The target was a DUF4440 domain-containing protein from Streptosporangiaceae. Its site comprised the N-terminal tail and first helix, with nearby helical residues and strands on either side.

Target sequence: MSLAPVETAQHVAVALQEAHAREDVDRYVELFDPAATWITSRGTLIVGRKELAEYLARVMPGGLAGGSVAYRVAHARPAGDGAAVVVIEQEYRRADGTLKEVGGRHRHTYVVTTESAGEWSIVAGQNTTVAADA

Starting nanobody (VHH): QVQLQESGGGLVQPGGSLRLSCAASGRTLSNAAASWFRQAPGKEREFVAVARWGGDITFYADSVQGRFTVSRDDAKNTVYLQMNSLKPEDTAVYYCAISYLKGKRTIQAYWGQGTQVTVSA

Here is the predicted structure of the unmutated complex.
Amino acid sequence: MSLAPVETAQHVAVALQEAHAREDVDRYVELFDPAATWITSRGTLIVGRKELAEYLARVMPGGLAGGSVAYRVAHARPAGDGAAVVVIEQEYRRADGTLKEVGGRHRHTYVVTTESAGEWSIVAGQNTTVAADA
Amino acid sequence: QVQLQESGGGLVQPGGSLRLSCAASGRTLSNAAASWFRQAPGKEREFVAVARWGGDITFYADSVQGRFTVSRDDAKNTVYLQMNSLKPEDTAVYYCAISYLKGKRTIQAYWGQGTQVTVSA
């Protein structure tokens, strides 16, 4: 019995959140396929785990500044056999628990594959910064 | 070995309510996502709701949003589905599932045997 795409998405979100909360670059990049692509919030294309690790090593350590990050599934659906499109809302909060108003909310679209025996991998991801209400 | 047993199904009139329970044994619910699925006759099994481990974060299928509430009591090793404002379209066998990460990226899941919910006048 296979789970629905949303179940896979919940586990993906938890794994990403745990790695990000630890500011653990290696743990984070291991969730991605070796050839995965990432597009940053500024539109930079990153190809492969090695480039992703180099990028995250520059931005992830210390980036939370004592605050926190949450990943929440907003949507998940199949994209053919063994693949799903997953949308995750990412939210940053300051150490005092308040939302970071500028740059604190993002939406990520991921493509996730699942192998037999339940192993998943992120093969593509993209980050869009959610603008603050004006 | 993990076993899940659903209960609380039955016959109910449209607009009525039911509360399903799912008792887990063989493993605690800690670090597990707990979810409900349903399968109507002649249809594919579909996702209903999930409660994520480590918190109160939940997600619902659009067809049940606002009417159903998933919850969990980890001390009792039990998952619940409160179903309000029931419609004939909710008629199905309801299955409980738990799932967890084994290692870094492998999901292992366990399923219950199902409980029938029938909504008819």

Numbering runs sequentially along each chain rather than following an antibody scheme, and every mutation was in the binder. All structures and binding effects came from computation, not measurement. Each mutant was built on and compared with the best design so far, called the reference.

## Mutant 1: I57L, F59S, I107R

In CDR2, Ile57 lay against target Arg72, and Phe59 against target Val6, Val73 and Ala74. In CDR3, Ile107 contacted target Thr8, His11 and Trp120. Predicted affinity sank far below the reference's, and no reliable binding mode emerged. Removing an aromatic ring and crowding a charge into a packed site were both plausible causes.

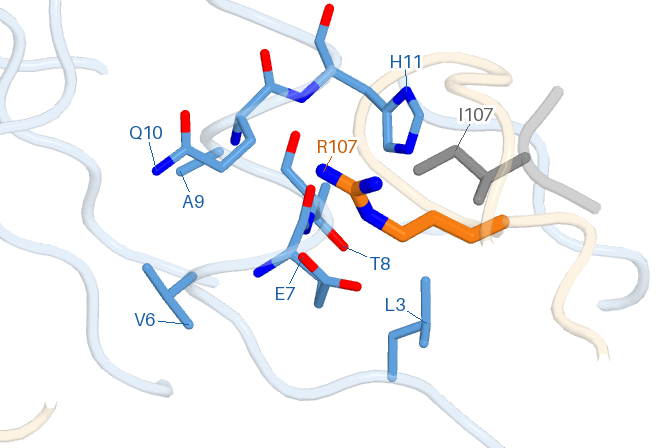
I107R laid onto the earlier pose near target Thr8 and His11, with the old side chain gray, the new one orange and target residues blue. The close-ups each come from a single predicted structure, whose polar contacts are dashed; the text counts only contacts that most of the models share.

## Mutant 2: I57V

This mutation took one carbon from Ile57, which rested on target Arg72. Set against the reference, modeled affinity came out about even. Valine kept the contact, suggesting that the extra carbon added little, and the reference stayed unchanged.

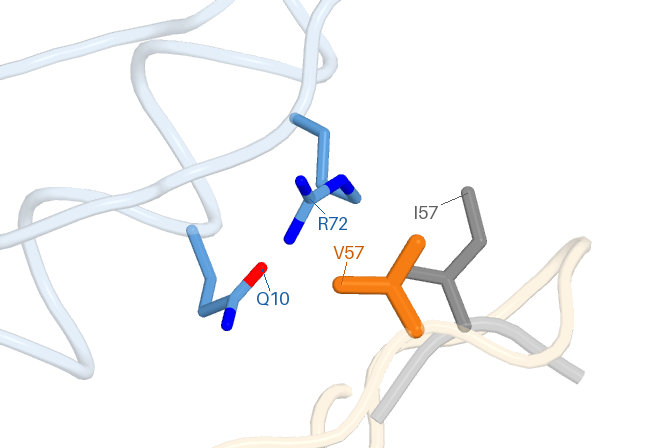
I57V beside target Gln10 and Arg72.

## Mutant 3: T106V

Thr106 in CDR3 only grazed the target from Ala117 to Trp120. Swapping its hydroxyl for a methyl sharply lowered predicted affinity. The binder could not be placed reliably. Such light contacts did not explain the loss, though the hydroxyl may have supported the loop's shape.

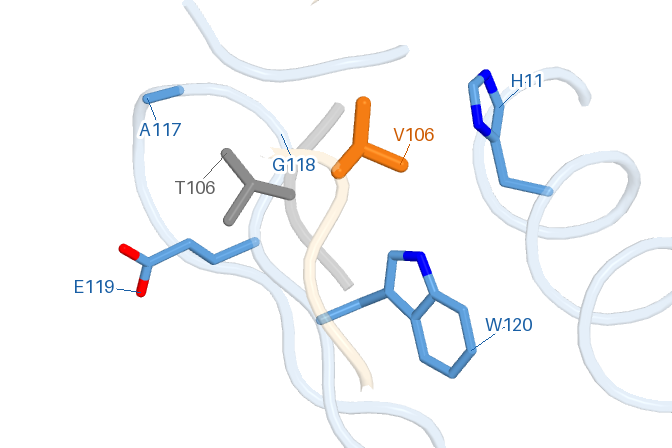
T106V near target Ala117, Gly118, Glu119 and Trp120.

## Mutant 4: W53N

Trp53 in CDR2 leaned on His11 and Val14 of the target's first helix. When W53N was modeled, the complex was stabilized. Asn53 only brushed those residues, and binder Arg45 lost its hydrogen bond to the target Ser2 backbone, so the contacts did not account for the gain. Perhaps the bulky ring had fitted awkwardly. W53N was carried forward.

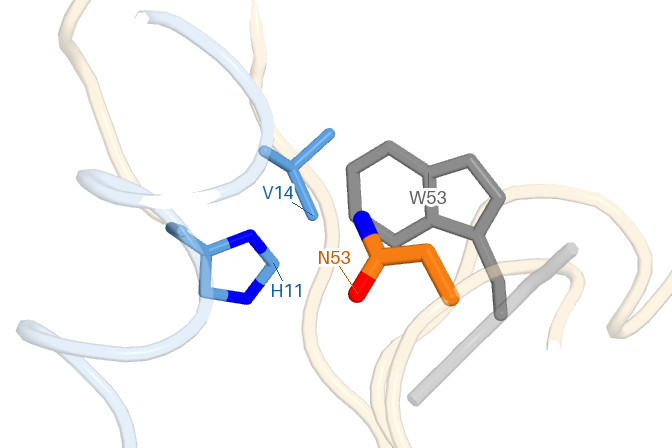
W53N beside target His11 and Val14.

## Mutant 5: S35G

Ser35 in CDR1 touched target Glu7 and hydrogen-bonded to it. The sequence containing S35G was predicted to bind far more loosely, with no dependable placement. Glycine removes the hydroxyl and makes the backbone more flexible, and either change could have been responsible.

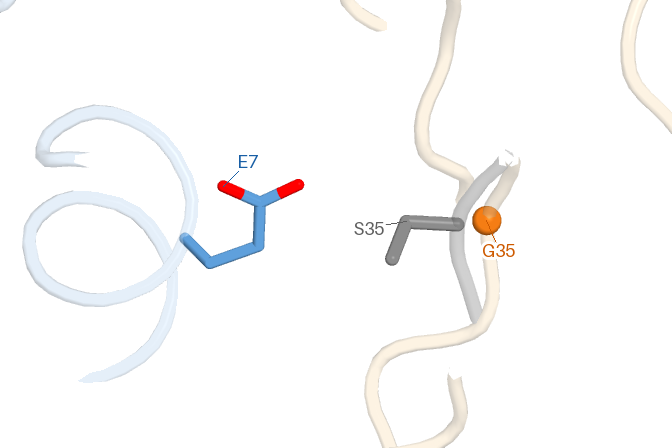
S35G laid onto the earlier pose beside target Glu7.

## Mutant 6: A33I

Ala33 in CDR1 scarcely reached target His11. Following A33I, the computed complex was much more stable. Isoleucine settled against target Gln10 and His11, probably filling space that alanine had left along the helix. Binder Arg52 also switched a hydrogen bond from target Gln17 to Gln10. A33I joined W53N in the reference.

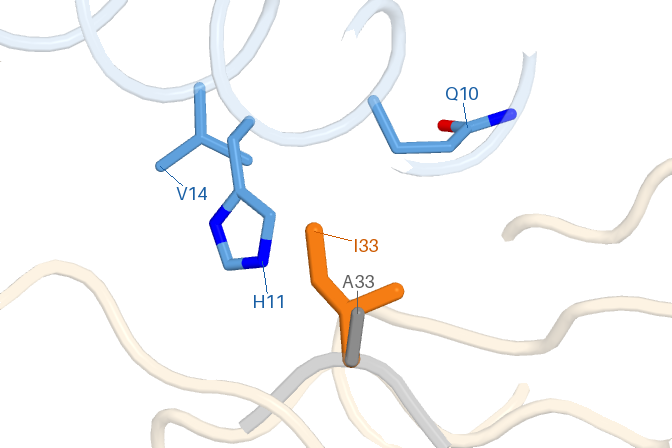
A33I with target Gln10, His11 and Val14.

## Mutant 7: R52I, I57Y, Y100F

Binder Arg52 hydrogen-bonded to target Gln10 and the Tyr71 backbone and lay against Val14. Ile57 met target Arg72, while Tyr100 skimmed target His11. Expected affinity fell far below the reference's.

Ile52 kept only packing against target Gln10, Tyr57 left Arg72 to graze Val73, and Phe100 stayed peripheral. Binder Phe59 also lost target Ala74. Disrupted CDR2 contacts seemed the likeliest cause, although no mutation was isolated.

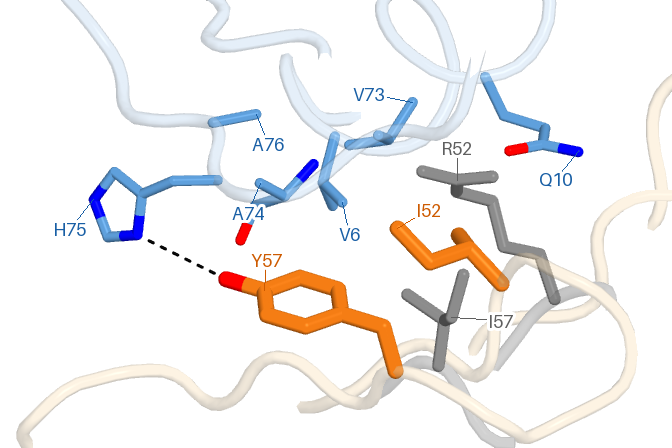
R52I and I57Y near target Gln10 and Val73, with the old binder laid onto the new pose.

## Mutant 8: D56Y, L101M, R105H

Binder Asp56 brushed target Arg72, and Leu101 sat against target His11 and Trp120. Arg105 formed a salt bridge with target Glu119, contacted Leu31 and hydrogen-bonded to the Glu30 and Trp120 backbones. Modeled affinity came out behind the reference's.

Tyr56 made no lasting contact, while Met101 kept leucine's partners. His105 held on to target Leu31 and the Trp120 backbone but lost Glu119 and Glu30. The shorter, mostly neutral histidine therefore probably contributed to the decline.

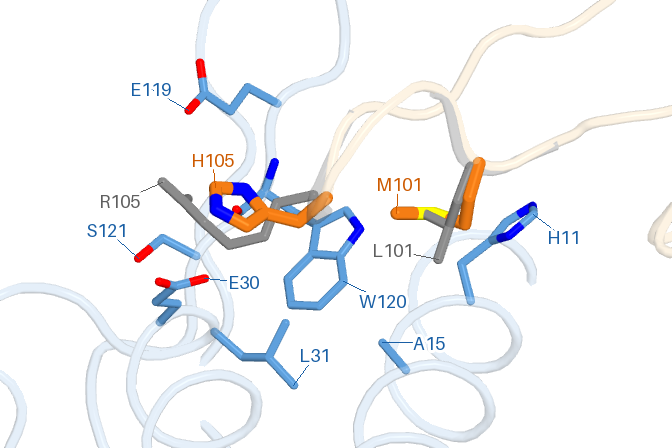
R105H and L101M with target His11, Glu30, Glu119 and Trp120.

## Mutant 9: A97V, Y100N, L101F

Within CDR3, Ala97 had no persistent target contact, Tyr100 grazed target His11, and Leu101 met target His11 and Trp120. Together, the mutations greatly lowered computed affinity.

Val97 and Asn100 added no contacts, whereas Phe101 also reached target Ala15. Binder Ser35 and Phe37 lost packing against target Glu7, though Ser99 gained a hydrogen bond to it, and binder Arg52 traded target Gln10 for Gln17. Added bulk may have unsettled the fit along the helix.

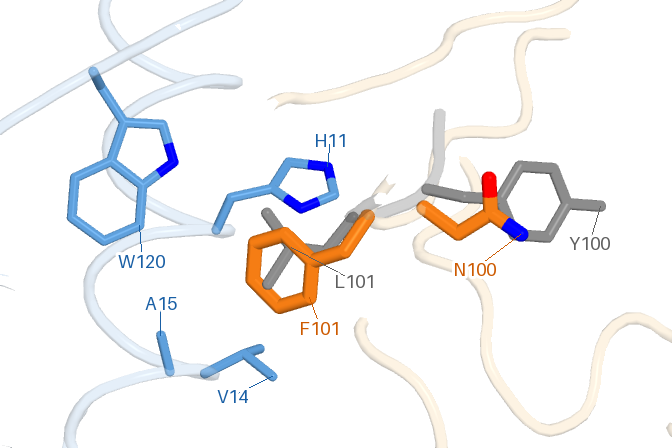
L101F and Y100N near target His11, Ala15 and Trp120.

## Mutant 10: F59Y, S99L, L101F

Binder Phe59 covered target Val6, Val73 and Ala74, Ser99 hydrogen-bonded to target His11, and Leu101 touched target His11 and Trp120. The modeled complex was strongly destabilized, and no convincing arrangement was found. All three side chains grew and position 99 lost its hydroxyl, suggesting crowding, lost hydrogen bonding or both.

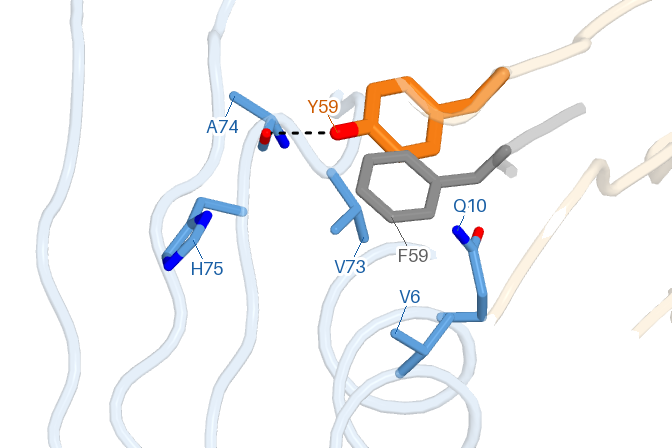
F59Y beside target Val6, Val73 and Ala74.

## Mutant 11: Y100H

Binder Tyr100 made only glancing contact with target His11. The sequence containing Y100H was predicted to bind about as tightly as the reference. Histidine was just as peripheral, which probably explained the tolerance. The mutation was not kept.

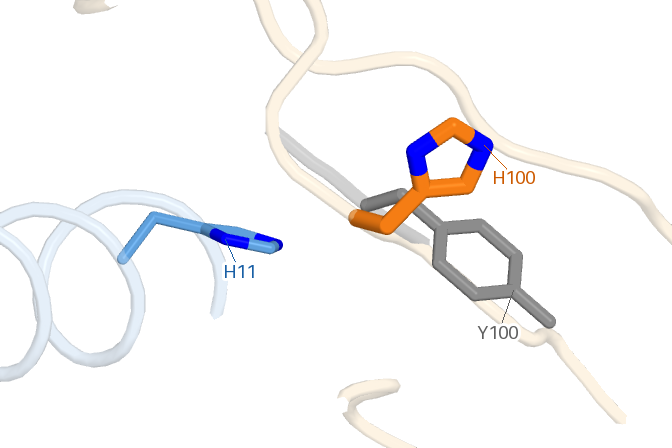
Y100H beside target His11.

## Mutant 12: S99R, L101I, I107T

Binder Ser99, Leu101 and Ile107 all contacted target His11, and the latter two also met Trp120. Following these mutations, the computed complex was far less stable, and its geometry was uncertain. Arginine may have been too large for serine's place, while the other changes may have loosened the hydrophobic packing.

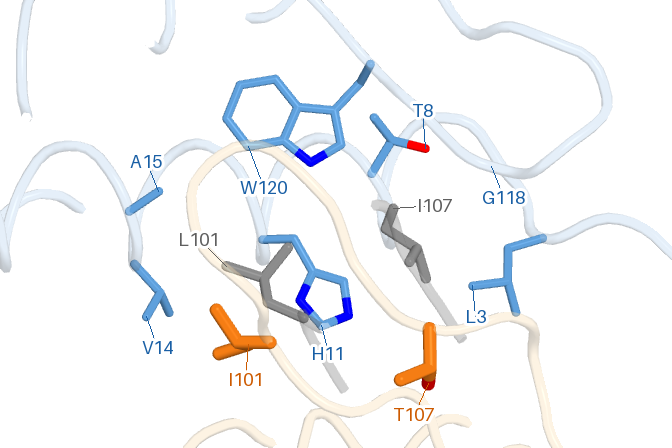
I107T and L101I laid onto the earlier pose near target Thr8, His11 and Trp120.

## Mutant 13: S99D, Y100R, L101D

Charged residues replaced Ser99, which hydrogen-bonded to target His11, the peripheral Tyr100, and Leu101, which lay across target His11 and Trp120. Predicted affinity dropped far below the reference's.

Asp99 hardly met target His11, and Arg100 and Asp101 had no stable partners. The binder shifted, gaining contacts elsewhere on the helix but losing the bond from its Ser35 to target Glu7. The cost of stripping water from carboxylates probably made them poor substitutes here.

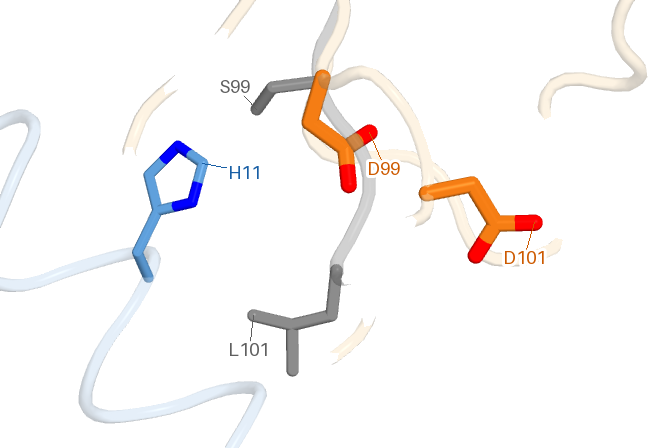
L101D and S99D near target His11, with the old binder laid onto the new pose.

## Mutant 14: I57V, K104P, A109R

Binder Ile57 touched target Arg72, Lys104 formed a salt bridge with target Glu30, and Ala109 rested on target Leu3. Set against the reference, modeled affinity came out ahead.

Arg109 kept target Leu3 while adding a salt bridge to Glu7 and a hydrogen bond to the Met1 backbone. Pro104 gave up the salt bridge but still touched target Glu30, and may have stiffened CDR3. Val57 retained target Arg72, and its backbone bonded to Gln10. Since I57V alone had been neutral earlier, the CDR3 pair seemed the likelier source of the gain, though neither was tested separately. All three were carried forward.

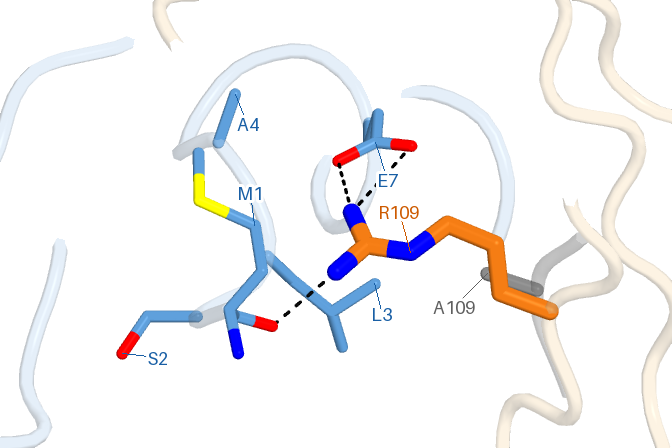
A109R with target Met1, Leu3 and Glu7.

## Mutant 15: I33F, Y100R, R105Y

Binder Ile33 fitted against target Gln10 and His11, Tyr100 skimmed His11, and Arg105 engaged target Glu30, Leu31, Glu119 and Trp120. These mutations steeply lowered predicted affinity and left no trustworthy structure of the complex. Phenylalanine may have overfilled position 33, and tyrosine could not supply arginine's salt bridge, but the effects were not separable.

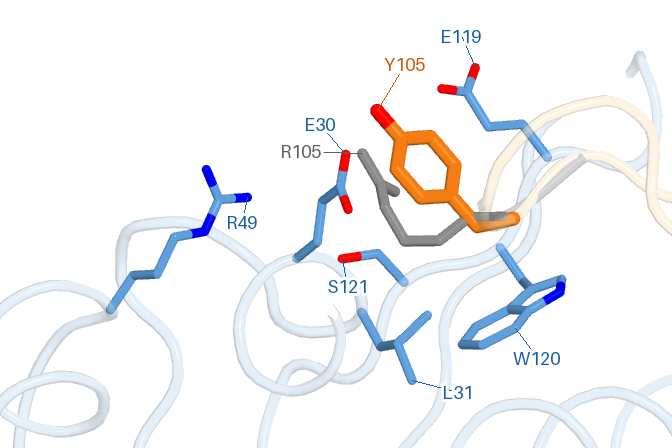
R105Y near target Glu30, Leu31, Glu119 and Trp120.

## The final design and the target's preferences

The best design was mutant 14, carrying A33I, W53N, I57V, K104P and A109R. It was predicted to bind far better than the starting nanobody, with a confidently modeled interface.

Final sequence: QVQLQESGGGLVQPGGSLRLSCAASGRTLSNAIASWFRQAPGKEREFVAVARNGGDVTFYADSVQGRFTVSRDDAKNTVYLQMNSLKPEDTAVYYCAISYLKGPRTIQRYWGQGTQVTVSA

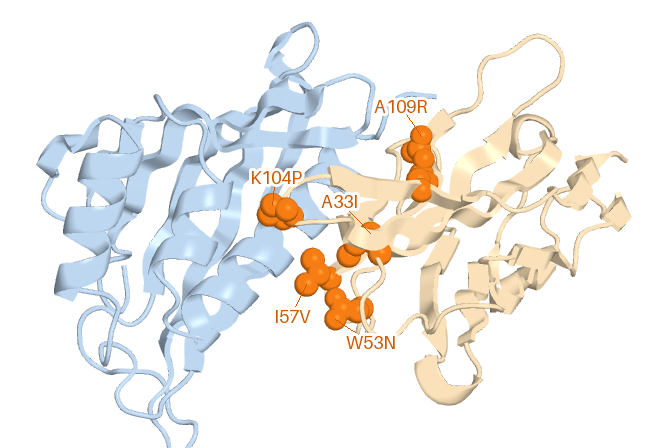
The final complex, with the target pale blue, the binder pale orange and side chains that differ from the start as orange spheres.

The predictions favored a close fit around the target's first helix. On the binder, that meant aliphatic Ile33 against target Gln10 and His11, asparagine over tryptophan at 53, and small hydroxyl side chains at 35 and 99 for target Glu7 and His11. Hydrophobic Leu101 and Ile107 covered target His11 and Trp120, while aromatic Phe59 covered target Val6, Val73 and Ala74. Framework Phe37, Phe47 and Trp111 met the target's N-terminal end but were never varied.

The favored design also used long, charged side chains for polar contacts: Arg52 to target Gln17 and the Tyr71 backbone, Arg105 to target Glu119, and Arg109 to target Glu7. Binder positions 57 and 100 tolerated valine and histidine, respectively.

The clearest changes to avoid were S35G and T106V, each predicted to be very costly alone. Evidence from combined mutations also argued against replacing binder Arg52, Phe59, Arg105 or Ile107, and against adding charge or bulk at 99 and 101.